# Nanobody edits against a Eubacteriales amidohydrolase

The nanobody covered a patch of this Eubacteriales amidohydrolase made of a helix, the short loop after it and an adjoining strand. Its CDR2 followed the end of the helix onto the strand, with framework residues alongside, while CDR1 and CDR3 faced the helix. All structures and binding outcomes described here were computed rather than measured.

Target sequence: MNQADLSLAAALRHALHAHPELSGQETWTKARLMDFLMEHTHLALYDRGSWFYALCRGRGEGKIAFRADFDALPIEETCDLPYHSQCPGVAHKCGHDGHSAALALLGLTLERTGADRDVTSSFSPPRRWGPAAKPAPLC

Starting nanobody: QVQLQESGGGLVQAGGSLRLSCVASGRTSSDDRRVWFRQAPGKERKFVAAIGKRGEMFAESVKGRFTISRDNAKNTVHLQMNSLKPEDTAVYYCHSRDYGYGDEYWGKGTQVTVSS

Computed backbone of the complex, before any changes:
Amino acid sequence: MNQADLSLAAALRHALHAHPELSGQETWTKARLMDFLMEHTHLALYDRGSWFYALCRGRGEGKIAFRADFDALPIEETCDLPYHSQCPGVAHKCGHDGHSAALALLGLTLERTGADRDVTSSFSPPRRWGPAAKPAPLC
Amino acid sequence: QVQLQESGGGLVQAGGSLRLSCVASGRTSSDDRRVWFRQAPGKERKFVAAIGKRGEMFAESVKGRFTISRDNAKNTVHLQMNSLKPEDTAVYYCHSRDYGYGDEYWGKGTQVTVSS
Repeated sequence: MNQADLSLAAALRHALHAHPELSGQETWTKARLMDFLMEHTHLALYDRGSWFYALCRGRGEGKIAFRADFDALPIEETCDLPYHSQCPGVAHKCGHDGHSAALALLGLTLERTGADRDVTSSFSPPRRWGPAAKPAPLC
Repeated sequence: QVQLQESGGGLVQAGGSLRLSCVASGRTSSDDRRVWFRQAPGKERKFVAAIGKRGEMFAESVKGRFTISRDNAKNTVHLQMNSLKPEDTAVYYCHSRDYGYGDEYWGKGTQVTVSS
């Protein structure tokens, strides 16, 4: 595990944690993540309004996709972990800011090593779950 | 204090190309992010493309048609616009800002008009 990358991702996580925001707004959180990736990687970034994604072309065939939610909702699930100093390179119980920092860390890793397959990393606000559409059996 | 000046706009037929330039003068940073926005009449200003220290970002609507580059010796960012469509008609603004905080800087804009 590269220590410099871990330190950058940890600093990013702390900055994101200090600025919780509601989903669906063009916000400081989205800008900070885009800025981070444009500063430290050559990944191609694509803006979709409320969300964006980063693309890394792989050396071989195949595609893989990752997604992280970057804002909290008022009803957001929290992390189960009681303290984060024991979580190597992973954010603690805030969930979404940890997911975004971990996905940004993947971006730093891809910059150093490349990938065997195309990798798409999506950063988006969390979707609100509701019972609107009802193909679901139980709810 | 930073001043931004856009150039290269004009009238072009659909399918054509234009190259916009944004020159920054005054105090500059090699890490500044230069961003292009555009604003069509009666519409909100919308993101087009950005270039940072290493990476680039594009609006989905211009993916594959626009490219962005930086000439650090001249502190200039270029937006190469190919396969232009009437929907690309707008005033194009250059923007620079430190992420996290700091001053924002805007150019005066350059008009791009794409006719059918």

Numbering runs sequentially along each chain, without an antibody scheme. Each trial was made on, and compared with, the best design so far.

## CDR2 along the target's loop and strand

G55D made a much poorer predicted binder. The binder's Gly55 had formed backbone hydrogen bonds with the target's Met38 and Thr41, whereas the aspartate variant could not be placed with confidence. Such a close approach between backbones may leave little room for a side chain.

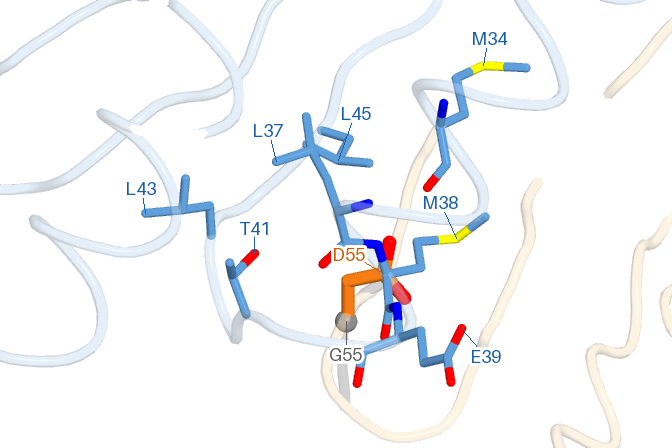
G55D beside target Met38, Glu39 and Thr41, with the old side chain gray, the new one orange and target residues blue. The close-ups each come from a single predicted structure, whose polar contacts are dashed; the text follows the consensus of the predictions, so the two can differ.

With F58Y, predicted binding was sharply reduced. Phe58 of the binder had hydrogen-bonded through its backbone to target Leu45 and Asp47 and rested against Tyr46. Tyrosine adds only a hydroxyl, yet no reliable pose emerged, and the contacts do not explain why.

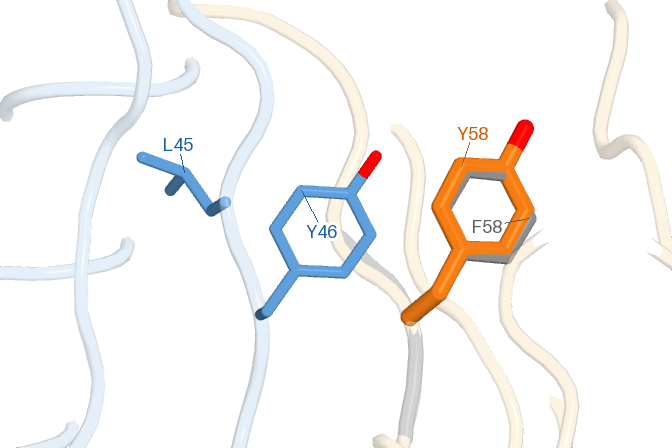
F58Y with target Leu45 and Tyr46.

M57V underperformed by a wide margin in silico. The binder's Met57 had lain against target Met34 and Leu45, and with valine the docking became uncertain. Valine is also hydrophobic, but being short and branched, it probably could not reach the same surface.

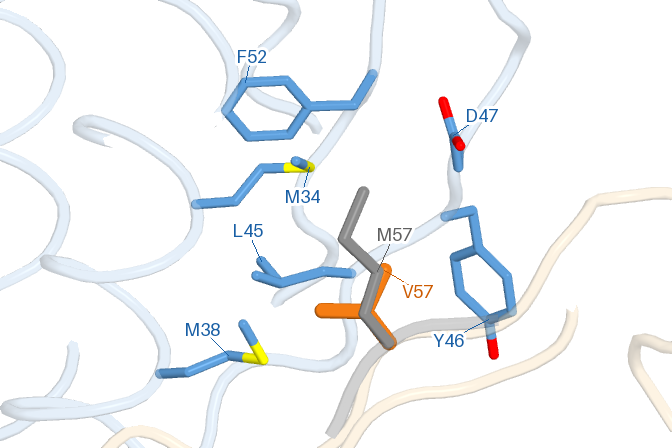
M57V among target Met34, Met38, Leu45 and Phe52.

M57Y was a far poorer predicted binder, again without a dependable pose. Tyrosine had the length to reach target Met34 and Leu45, so length alone seemed insufficient. A rigid ring may not fit where a flexible methionine can.

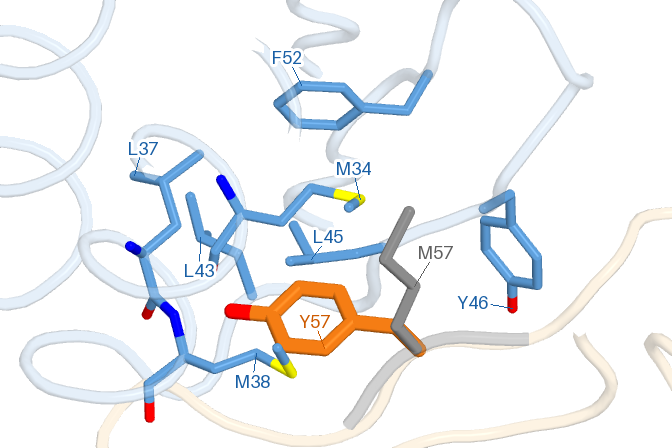
M57Y near target Met34, Leu45 and Phe52.

R54Y greatly reduced predicted binding. The binder's Arg54 had made a backbone hydrogen bond to target Met38, lain along Glu39, His40 and His42, and formed a salt bridge with Glu111. The tyrosine variant had no convincing placement, perhaps because this acidic neighborhood suited a flexible, positive side chain better.

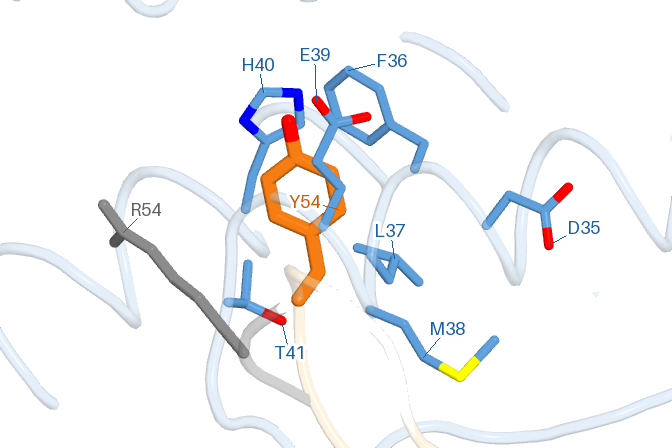
R54Y next to target Met38, Glu39, His40 and Thr41.

G55I underperformed heavily in silico. The glycine's backbone bonds to target Met38 and Thr41 gave way to an unresolved pose. A hydrophobic replacement had fared as badly as an acidic one, which pointed to bulk or backbone shape more than charge.

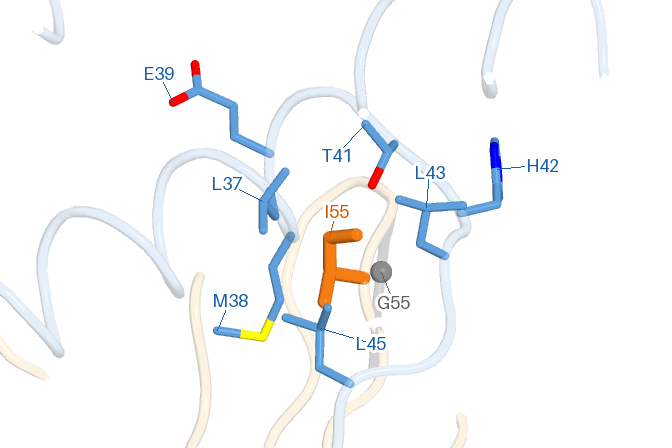
G55I near target Met38, Thr41 and Leu43.

## CDR1 over the target helix

After R33P, predicted binding was much reduced. The binder's Arg33 had packed against target Asp35 and Met38 and paired its charge with Asp35. Proline yielded no trustworthy complex, possibly because its ring constrained the backbone and offered little reach toward the helix.

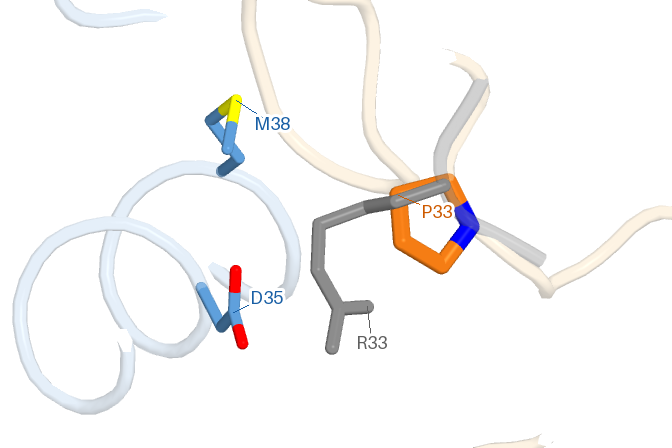
R33P opposite target Asp35 and Met38.

R33I was a better predicted binder and became the best design so far. Isoleucine gave up the salt bridge but still packed against target Asp35 and Met38, suggesting that nonpolar contact mattered more here than charge. Elsewhere, the binder's Arg54 gained a hydrogen bond to the backbone of target His40, and its Tyr101 settled against target Trp28. The benefit may therefore have come partly from a small adjustment across the interface.

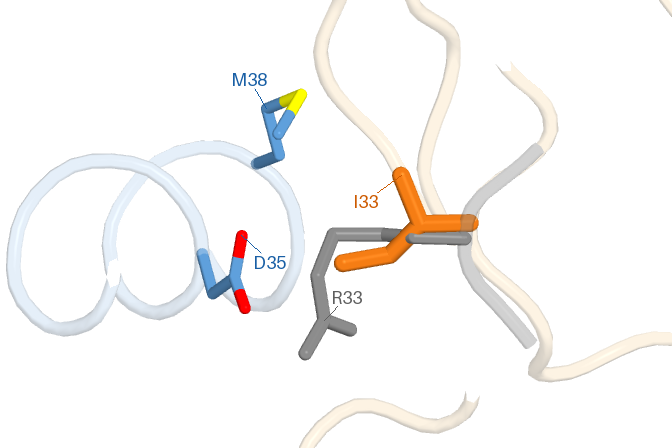
R33I opposite target Asp35 and Met38.

## CDR2 at the helix end and the hydrophobic patch

R54T+M57W, made on the R33I design, underperformed it greatly in silico. The binder's Arg54 had been touching the target from Met38 through His42 as well as Glu111, while its Met57 lay against Met34, Leu45, Asp47 and Phe52. The double variant lacked a credible pose, and this trial alone could not apportion the loss between the edits.

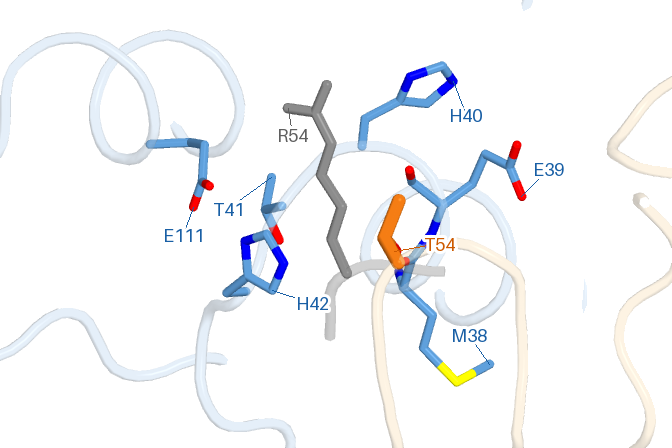
R54T with target Met38 through His42 and Glu111.

Predicted binding was steeply reduced by M57R, and the model could not settle on an arrangement. Arginine is long and flexible like methionine, but it would bring a charge among target Met34, Leu45 and Phe52. Nearby Asp47 apparently could not compensate for that.

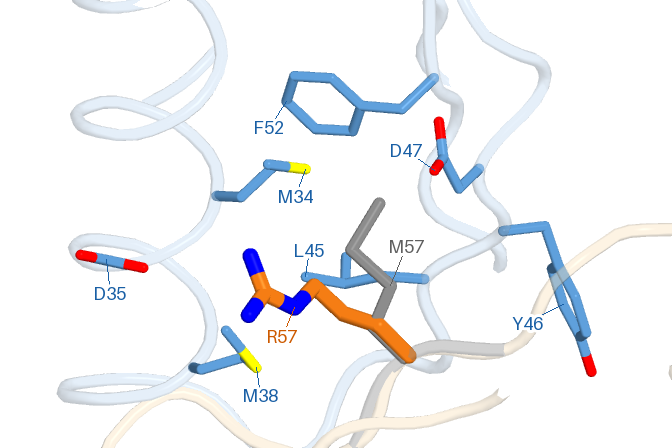
M57R among target Met34, Leu45, Asp47 and Phe52.

M57W by itself was a much poorer predicted binder, with no well-defined pose. Tryptophan was probably too broad for the space methionine had filled beside target Met34 and Leu45. This edit was enough to account for the loss in the double variant, leaving the effect of R54T unknown.

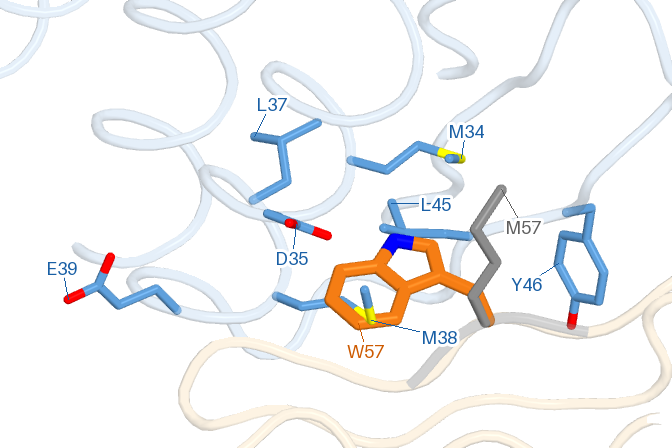
M57W near target Met34, Met38 and Leu45.

## Around target Asp35 and Met38

I33D underperformed markedly in silico. The binder's Ile33 had sat against target Asp35 and Met38, but the aspartate variant could not be docked reliably. Plausibly, it both removed a nonpolar surface from Met38 and set a negative charge against that of Asp35.

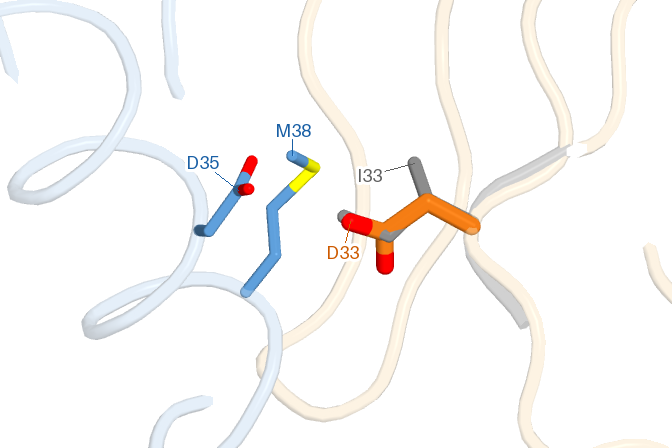
I33D facing target Asp35 and Met38.

G55A left predicted binding far lower. Adding just a methyl group where the binder's backbone met target Met38 and Thr41 was enough to make the pose doubtful. Either the space was very tight, or the loop needed a backbone conformation that glycine adopts most easily.

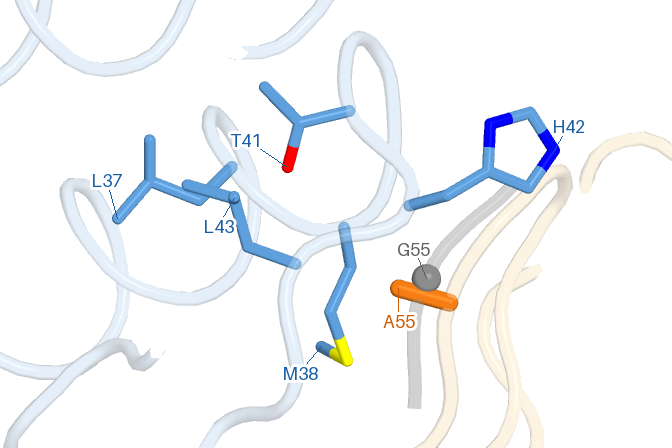
G55A beside target Met38, Thr41 and Leu43.

R97H, in CDR3, produced a far poorer predicted binder. In the best design so far, the binder's Arg97 formed a salt bridge with target Asp35, while the histidine variant had no secure placement. Histidine is shorter and mostly neutral, so it probably could not supply the charge partner that position 33 no longer provided.

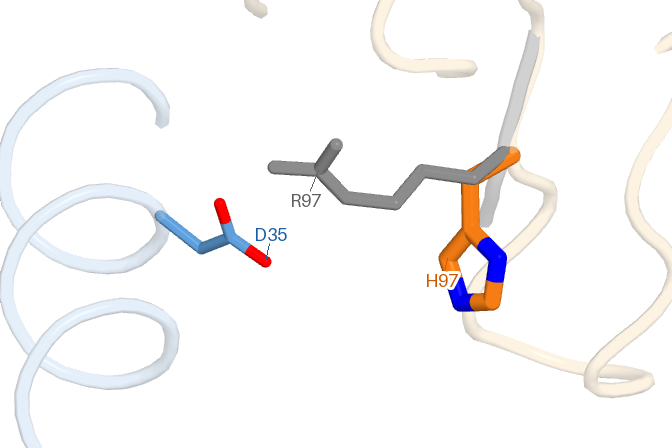
R97H with target Asp35.

With G55N, predicted binding was strongly reduced. Asparagine often substitutes for glycine in tight turns, but here no firm pose preserved the backbone bonds to target Met38 and Thr41. That tilted the explanation toward lack of room.

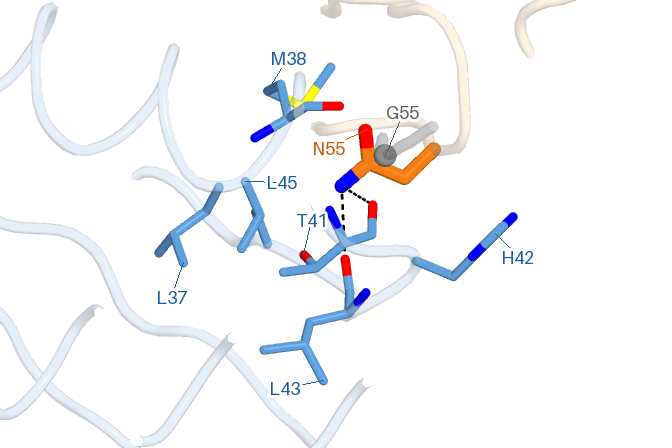
G55N near target Met38, Thr41 and His42.

## Near target Glu39 and the start of the strand

D31S+R54K outperformed the R33I design in silico and was carried forward. The binder's Asp31 had made no lasting contact, whereas Ser31 grazed target Glu39. Lys54 kept the backbone bond to target Met38 and the packing along Glu39 through His42, but lost the Glu111 salt bridge and the hydrogen bond to His40. The binder's Met57 also picked up target Tyr46.

Removing a negative charge near Glu39 may have helped, and the Glu111 bridge appeared dispensable. Neither edit was tried alone, so neither could be given the credit.

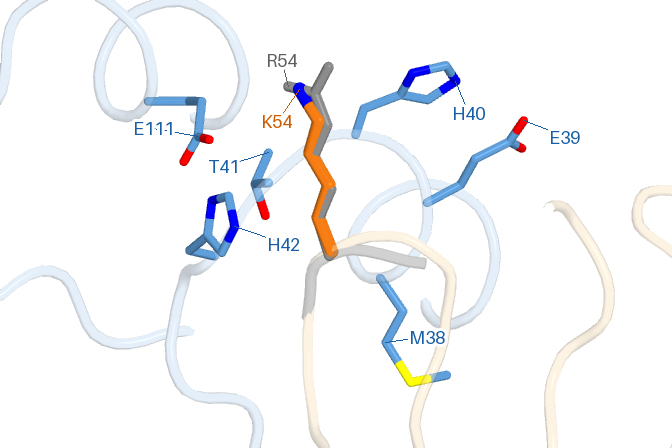
R54K with target Met38 through His42 and Glu111.

E56I improved predicted binding further and was kept. The binder's Glu56 had made a backbone hydrogen bond to target Leu45, while Ile56 only brushed Met38, Leu43 and Leu45. Meanwhile, the binder's Ser31 gained a hydrogen bond to target Glu39. An uncharged side chain may have suited these nonpolar neighbors better, though such light contacts did not fully explain the gain.

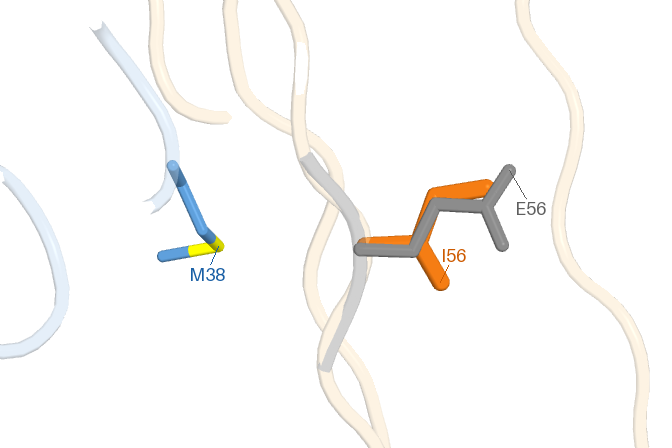
E56I beside target Met38.

## The interface as a whole

The best design overall carried D31S+R33I+R54K+E56I. It was a far better predicted binder than the starting nanobody, and its modelled interface was moderately confident.

Final nanobody: QVQLQESGGGLVQAGGSLRLSCVASGRTSSSDIRVWFRQAPGKERKFVAAIGKKGIMFAESVKGRFTISRDNAKNTVHLQMNSLKPEDTAVYYCHSRDYGYGDEYWGKGTQVTVSS

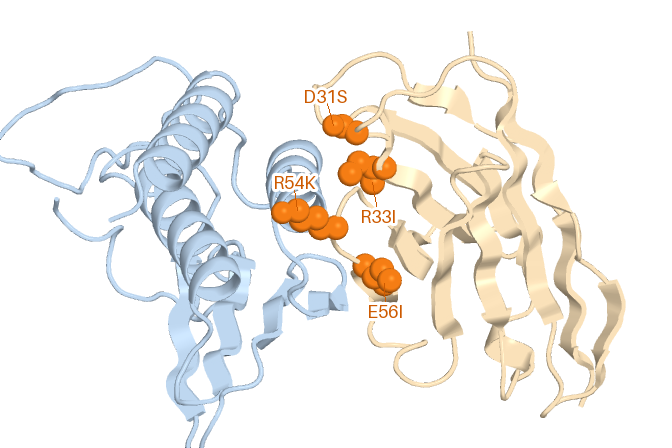
The final complex, with the target pale blue, the binder pale orange and the side chains that differ from the start as orange spheres.

The predictions favored a binder anchored through CDR2, with backbone hydrogen bonds to target Met38, Thr41, Leu45 and Asp47. That stretch did best with glycine at binder position 55, a flexible methionine at 57 against target Met34, Leu45 and Phe52, and phenylalanine at 58 against Tyr46. A long, positive side chain suited position 54, and isoleucine was preferred to glutamate at 56.

Over the helix, the predictions favored a nonpolar isoleucine at binder position 33 against target Met38, and arginine at 97 to pair with target Asp35. Serine at 31, introduced together with Lys54, ended up hydrogen-bonded to target Glu39. The binder's Tyr99 and Tyr101 also covered the helix, and its Glu60 and Lys63 reached target Tyr53, but these positions were never varied.

The predictions argued against every side chain tried at binder position 55, against short, aromatic or charged replacements at 57, and against tyrosine at 54 or 58, proline or aspartate at 33, and histidine at 97.